Biochemist: How does a small helical binder cover a greasy patch while accommodating the charged and polar groups around it? That is the problem posed by this SKP1-like protein from Pentapetalae.

The target sequence is: MAKTVNLKSSDGHIFTVEEAVALKCHTIKNVVEDTGDDEVLLPKVNGKTLAKVMEYCEKHVKEPSGLDQKEVDEMKKWDMEFVDVDQAVLYDMLMAANYLSIAGLIELICMKAADMIRGKSPEQIREIFKIENDFTKEEEAKIRGENAWAFE

The starting minibinder, of 92 residues, is: GAERYLRLFERIRESVEDEEILEGALELAEQIAENNQLPPMVLGLFILAREAEDPEVKEEVQEMIEAVLEDPEVRRQAREALREALRRLRRR

In silico complex, binder last:
């Protein structure tokens, strides 16, 4: 009856979505076209992240050229709110968007991240993105100063 | 080796207008935890690809991203190149 696809996440959650929504993911499109299956296994995306990514795809299923200015403005506001999340969610969505080949979502995430890093120091970037520093001060000095000749 | 990636980052440096984003994206990409912190590196590289104006550079960076995801030796080489690119950027 409905044109739907079943997406199975890495942790076993099943999402039934309209085919048009699923096909916003080029990776899923390729699988559906190659196999004809109505179930697509997504071993690199857990259910929590897949739900977020499908929310994006559902919102953007309609072609941008069919939107009037009010709809464009509303979409931009929605997008900004959608990526107003902590860094862990942003990372998970990026890795999923890359795996699923969702160019618009990658672009949106990159726009958000670029705004977050503009003008920041290395220490601020570590704090914002919750990166554990894996360099000792000695190791860092060695890398930064002693081996420049290796790139001549 | 790492030299090819350094040359790519130097080409990016030449094409990116926003130096604050350039430095921040390089720093984000370089600051990965050695163990398994690929998401910051991948994010930094995607930002660099987005900021580059040259389509050939964008394609090369995207190819590097896929290689980094698949091969730990490529990750190490890219990281070495990022460190040197940052050092050169900050030399003034």
């Amino acid at each position: 009856m409905a044109k739907t696809v079943n997406l199975k996440s890495s942790d076993g959650h099943i999402f039934t979505v309209e085919e048009a929504v699923a096909l916003k993911c080029h990776t899923i499109k390729n699988v559906v076209e190659d196999t004809g299956d109505d179930e697509v296994l997504l071993p690199k995306v857990n259910g929590k992240t897949l739900a977020k990514v499908m929310e994006y795809c559902e919102k953007h299923v309609k072609e941008p050229s069919g939107l009037d200015q009010k709809e464009v403005d509303e979409m931009k506001k929605w997008d900004m709110e959608f990526v107003d999340v902590d860094q862990a969610v942003l990372y998970d969505m990026l890795m999923a968007a890359n795996y699923l080949s969702i160019a618009g979502l990658i672009e949106l995430i990159c726009m958000k991240a670029a705004d977050m890093i503009r003008g920041k120091s290395p220490e601020q970037i570590r704090e914002i993105f919750k990166i554990e520093n894996d360099f000792t001060k000695e190791e860092e000095a060695k890398i930064r100063g002693e081996n420049a000749w290796a790139f001549e | 080796g790492a030299e090819r990636y350094l040359r790519l980052f130097e080409r990016i440096r030449e094409s990116v207008e926003d130096e604050e984003i350039l430095e921040g994206a390089l720093e984000l990409a370089e600051q990965i935890a050695e163990n398994n912190q690929l998401p910051p590196m991948v994010l930094g590289l995607f930002i660099l690809a987005r900021e580059a104006e040259d389509p050939e550079v964008k394609e090369e960076v995207q190819e590097m991203i896929e290689a980094v995801l698949e091969d730990p030796e490529v990750r190490r080489q890219a990281r070495e190149a990022l460190r040197e690119a940052l050092r050169r950027l900050r030399r003034r």

Structural biologist: All structures and outcomes here are computed predictions, and none is a measurement. The binder's second and third helices lie across hydrophobic target residues such as Leu94, Met95, Ile125 and Phe129, with the target's Glu107 and Arg118 nearby. Each step is compared with the incumbent, the best design so far.

Biochemist: What does the binder swap p.Asp18Pro do?

Structural biologist: It ranks lower. Asp18, in a binder loop, forms a salt bridge with target Arg118, while proline makes no lasting contact. Losing the charge may be the cost, though proline could also distort the loop.

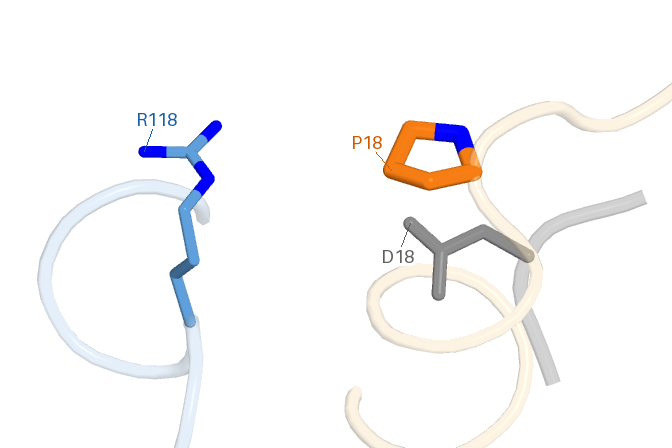
The swap p.Asp18Pro beside target Arg118, with the old side chain gray, the new one orange and the target blue. In every panel, a dashed line is a polar contact in that particular model; some don't hold up in repeat predictions, and the text doesn't count them.

Biochemist: And p.Phe46Ile/p.Glu84Asp/p.Arg88Tyr?

Structural biologist: That underperforms badly in silico. In binder helix 3, Phe46 nestles against target Leu94, Asn98, Ile106 and Cys110, whereas isoleucine reaches only the last two. In helix 5, shortening Glu84 loses target Phe151, and position 88 has no stable partner either way. I suspect the missing aromatic ring, but the swaps are not separated.

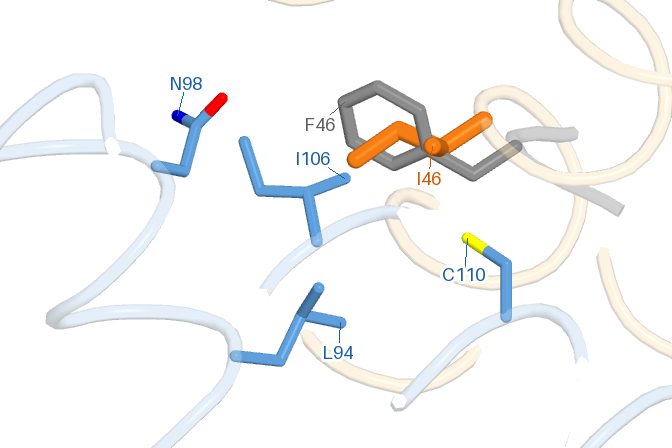
The swap p.Phe46Ile with target Leu94, Asn98, Ile106 and Cys110.

Biochemist: What about p.Glu27Ala/p.Leu28Lys/p.Ala33Ile, all in helix 2?

Structural biologist: It ranks far lower, and the binder can no longer be placed reliably. In the incumbent, Glu27 rests on target Pro122 and Ile125, Leu28 on target Ile125 and Phe129, and Ala33 only grazes the surface. Pushing a charged lysine into that hydrophobic contact is a plausible cause, though the new contacts are unknown.

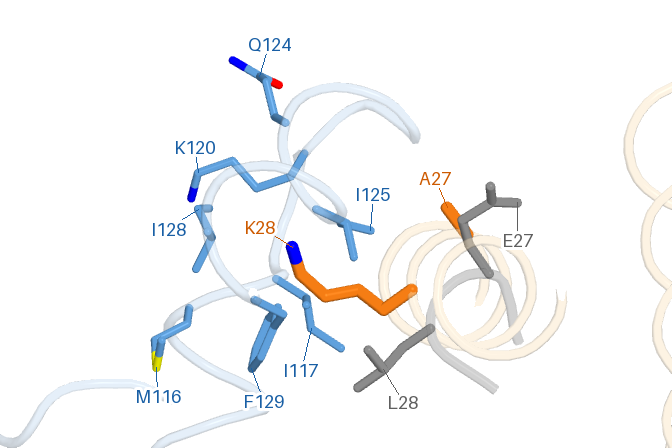
The swaps p.Glu27Ala/p.Leu28Lys laid onto the incumbent's pose, near target Ile117, Ile125 and Phe129.

Biochemist: How does p.Met41Phe fare?

Structural biologist: It outperforms the start in silico and becomes the incumbent. Neither side chain at this helix 3 position holds a target contact, but the pose shifts. Binder Leu-facing contacts change, with its Val42 gaining target Leu94, while its Glu20 and Pro40 lose target Gly119 and Ile131, respectively. The ring may repack the binder internally; the contacts alone don't explain the gain.

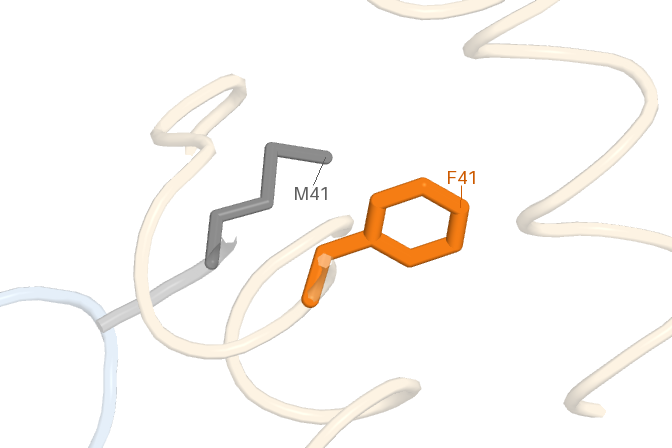
The swap p.Met41Phe, with no target residue close enough to draw.

Biochemist: What happens with p.Arg13Ile/p.Ile32Gly/p.Val42Leu?

Structural biologist: The trio is predicted to be helpful, and all three carry forward. Positions 13 and 32, in helices 1 and 2, have no persistent target contact before or after. In helix 3, Leu42 keeps valine's contact with target Met95 but gives up Leu94. Elsewhere, binder Glu20 gains a salt bridge to target Arg118, and binder Pro40 regains target Ile131. The benefit may be indirect, and no single swap can claim it.

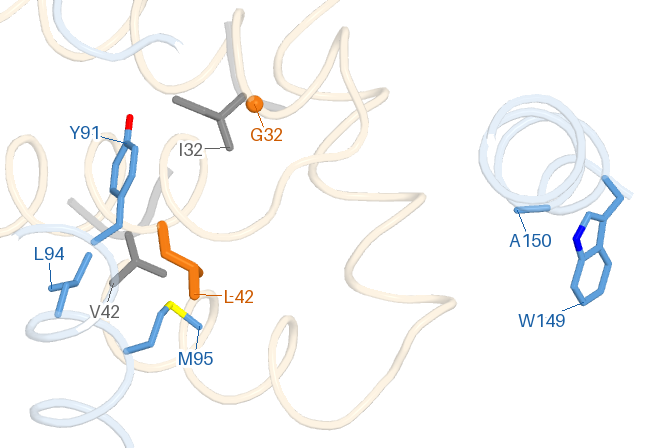
The swaps p.Ile32Gly/p.Val42Leu with target Tyr91, Leu94, Met95 and Trp149.

Biochemist: And p.Glu20His/p.Ala25Thr/p.Glu34Gln?

Structural biologist: This helix 2 set is predicted to be harmful. Glu20 has that salt bridge and a hydrogen bond to the backbone of target Gly119, while histidine merely brushes Arg118. Position 25 skims target Ile117 either way, and position 34 loses a faint touch on target Arg144. Binder Phe46 also loses target Cys110, although binder Gln37 gains a backbone hydrogen bond to target Glu132. Several losses could contribute.

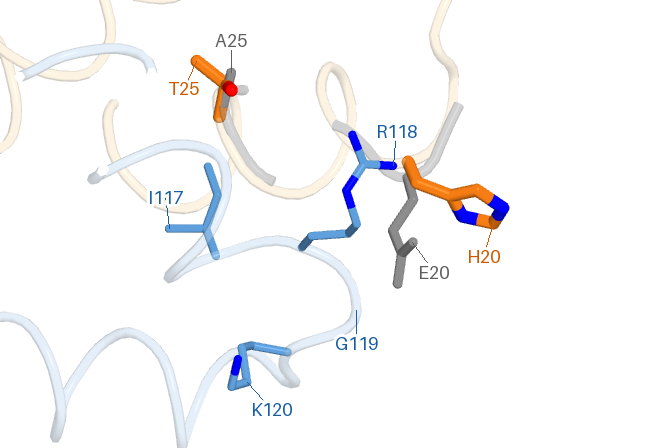
The swaps p.Glu20His/p.Ala25Thr near target Ile117, Arg118 and Gly119.

Biochemist: What does p.Leu69Glu do?

Structural biologist: It is predicted to stabilize the complex and joins the incumbent. Leucine, in helix 4, hardly reaches target Met95 and Asn98, whereas glutamate hydrogen-bonds to Asn98. Binder Asn35 also gains a hydrogen bond to the backbone of target Asp134, though binder Glu20 loses its salt bridge. A polar side chain probably suits this edge better than a poorly buried leucine.

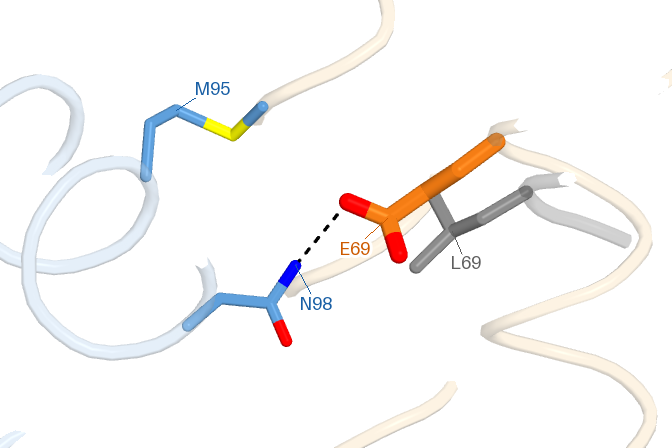
The swap p.Leu69Glu beside target Met95 and Asn98.

Biochemist: How about p.Pro40Glu?

Structural biologist: It underperforms in silico. Both residues lie against target Tyr91 and Ile131, but binder Leu38 loses target Met95, and binder Asn35 loses its hydrogen bond. Proline may shape the start of helix 3, and a carboxylate may sit poorly against these largely nonpolar neighbors.

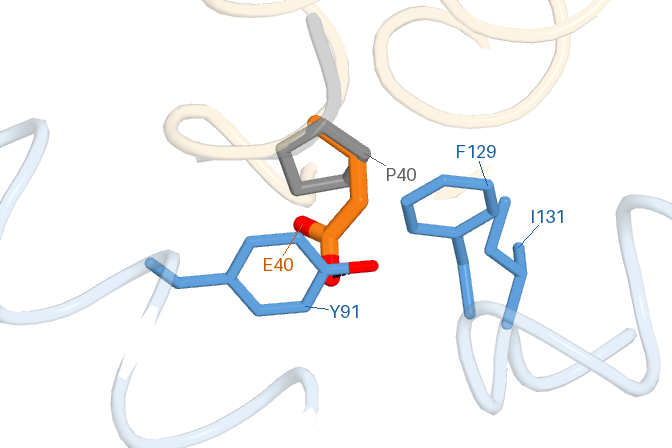
The swap p.Pro40Glu with target Tyr91, Phe129 and Ile131.

Biochemist: And p.Arg50Gln, further along that helix?

Structural biologist: It ranks about level, so the incumbent stays. Arginine lies along target Glu107 and Met111, forming a salt bridge with the former. Glutamate loses the bridge and Met111, but still touches Glu107 and hydrogen-bonds to its backbone. One polar interaction apparently substitutes for another.

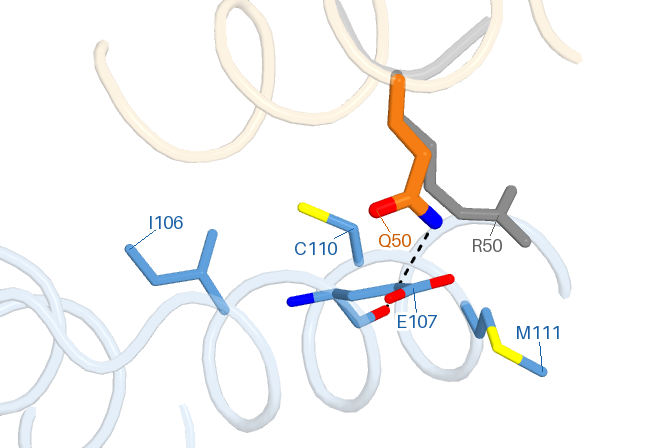
The swap p.Arg50Gln near target Glu107 and Met111.

Biochemist: What comes of p.Glu69Thr?

Structural biologist: It is predicted to be harmless, without improving on glutamate, which stays. Threonine only grazes target Asn98, so the hydrogen bond looks dispensable. The earlier gain here may owe more to replacing leucine with something polar.

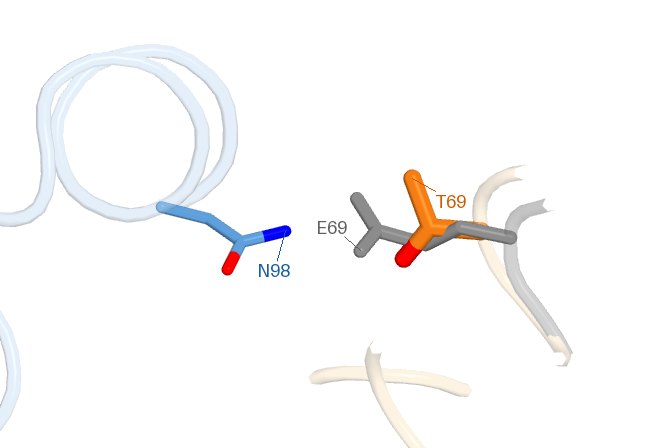
The swap p.Glu69Thr beside target Asn98.

Biochemist: What about p.Glu20Tyr?

Structural biologist: The ranking hardly moves, and Glu20 remains. Tyrosine leans on target Arg118 and Gly119 just as glutamate does. This incumbent has no salt bridge at position 20 to lose, which may explain the tolerance.

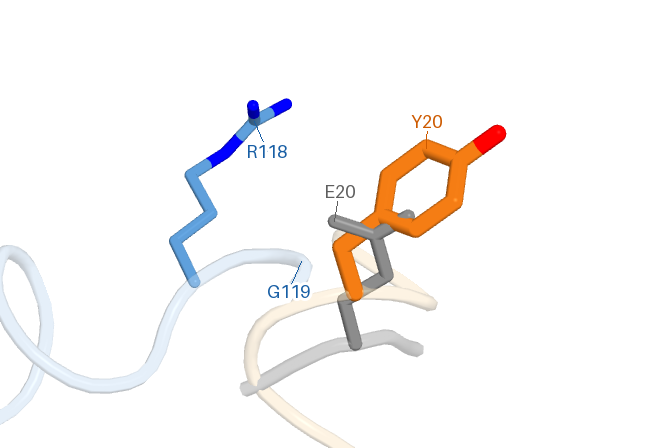
The swap p.Glu20Tyr against target Arg118 and Gly119.

Biochemist: How does p.Gln37Lys compare?

Structural biologist: It performs about the same in silico and is not kept. Gln37, in the loop before helix 3, touches target Ile131 and hydrogen-bonds to the backbone of Glu132. Lysine exchanges these for a salt bridge with target Asp134, while binder Asn35 loses its bond to that residue. The trade seems even.

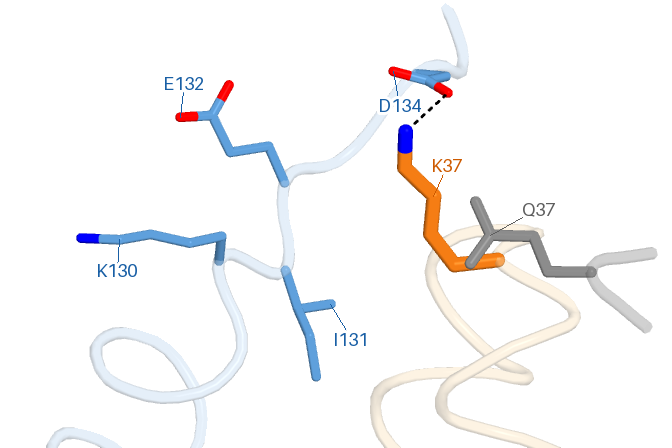
The swap p.Gln37Lys near target Ile131, Glu132 and Asp134.

Biochemist: And an aromatic there, p.Gln37Tyr?

Structural biologist: That is predicted to be neutral, leaving the incumbent in place. Tyrosine gives up the backbone bond but contacts target Tyr91 as well as Ile131. Elsewhere like charges approach, binder Glu80 to target Glu152 and binder Arg83 to target Arg144, perhaps offsetting the added packing.

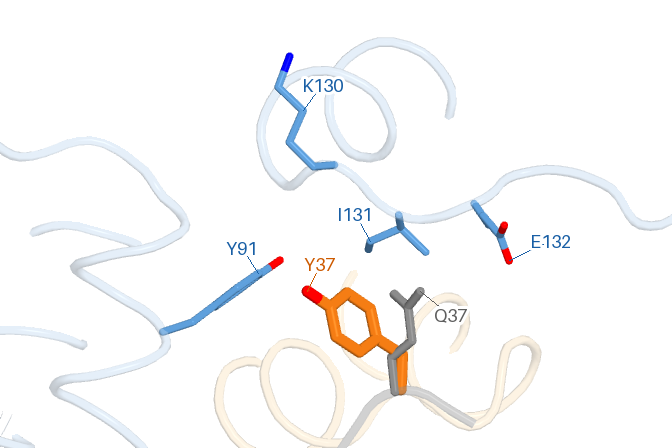
The swap p.Gln37Tyr with target Tyr91, Ile131 and Glu132.

Biochemist: What does p.Arg50Tyr do?

Structural biologist: It is predicted to destabilize the complex. The ring meets target Ile106, Glu107 and Cys110, but makes neither arginine's salt bridge nor glutamine's hydrogen bond. At the helix's other end, binder Leu38 and Pro39 lose target Met95, and binder Pro40 loses target Tyr91. The rigid ring may lever the helix out of position.

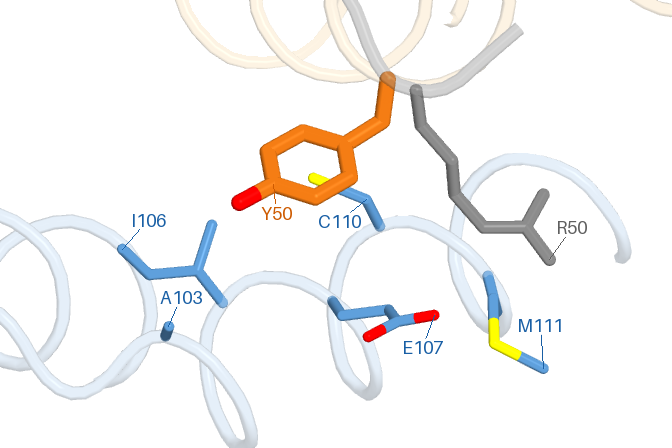
The swap p.Arg50Tyr among target Ile106, Glu107, Cys110 and Met111.

Biochemist: And p.Gln37Glu?

Structural biologist: This step ranks alongside the incumbent, so glutamine stays. Glutamate keeps target Ile131, while the hydrogen bonds from binder positions 37 and 35 to the target backbone disappear. Neither bond seems essential.

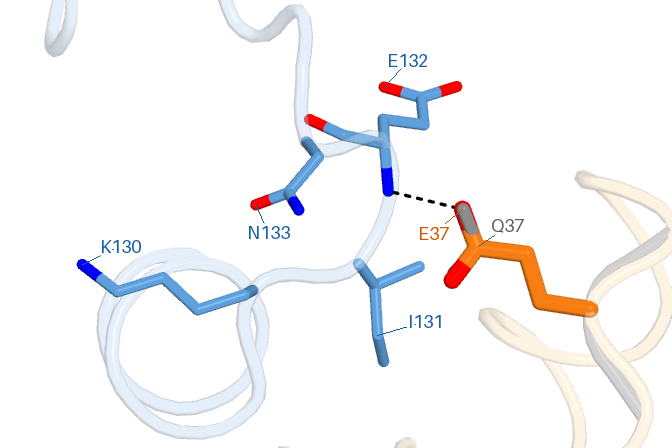
The swap p.Gln37Glu near target Ile131 and Glu132.

Biochemist: Which design comes out best overall?

Structural biologist: The one carrying p.Arg13Ile/p.Ile32Gly/p.Met41Phe/p.Val42Leu/p.Leu69Glu. It ranks far higher than the start, with a confidently predicted interface.

Its sequence is: GAERYLRLFERIIESVEDEEILEGALELAEQGAENNQLPPFLLGLFILAREAEDPEVKEEVQEMIEAVEEDPEVRRQAREALREALRRLRRR

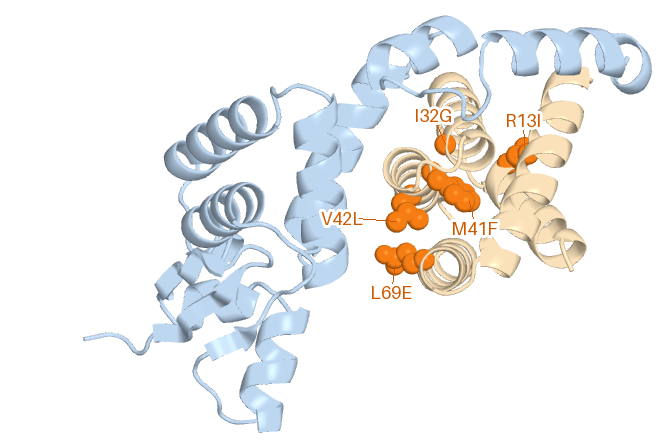
The final complex, with the target pale blue, the binder pale orange and side chains that differ from the start as orange spheres.

Biochemist: So what does this target want from a binder?

Structural biologist: The predictions favor a hydrophobic center. Binder Phe46 spans target Leu94, Ile106 and Cys110, and binder Leu28 covers target Ile125 and Phe129. Binder Leu43 and Ile47 extend that surface, though neither is varied. Around it, the favored binder residues are Asp18 facing target Arg118, Pro40 against target Tyr91 and Ile131, a flexible polar arginine or glutamine at 50, and glutamate or threonine at 69. Phe41 appears to help indirectly, and Ile13, Gly32 and Leu42 are supported only as a group. Position 37 accepts varied chemistry, and 20 accepts tyrosine.

The predictions disfavor proline at binder position 18, glutamate at 40 and tyrosine at 50. The largest setbacks accompany shrinking Phe46 or putting a charge at 28, although both warnings come from combined swaps.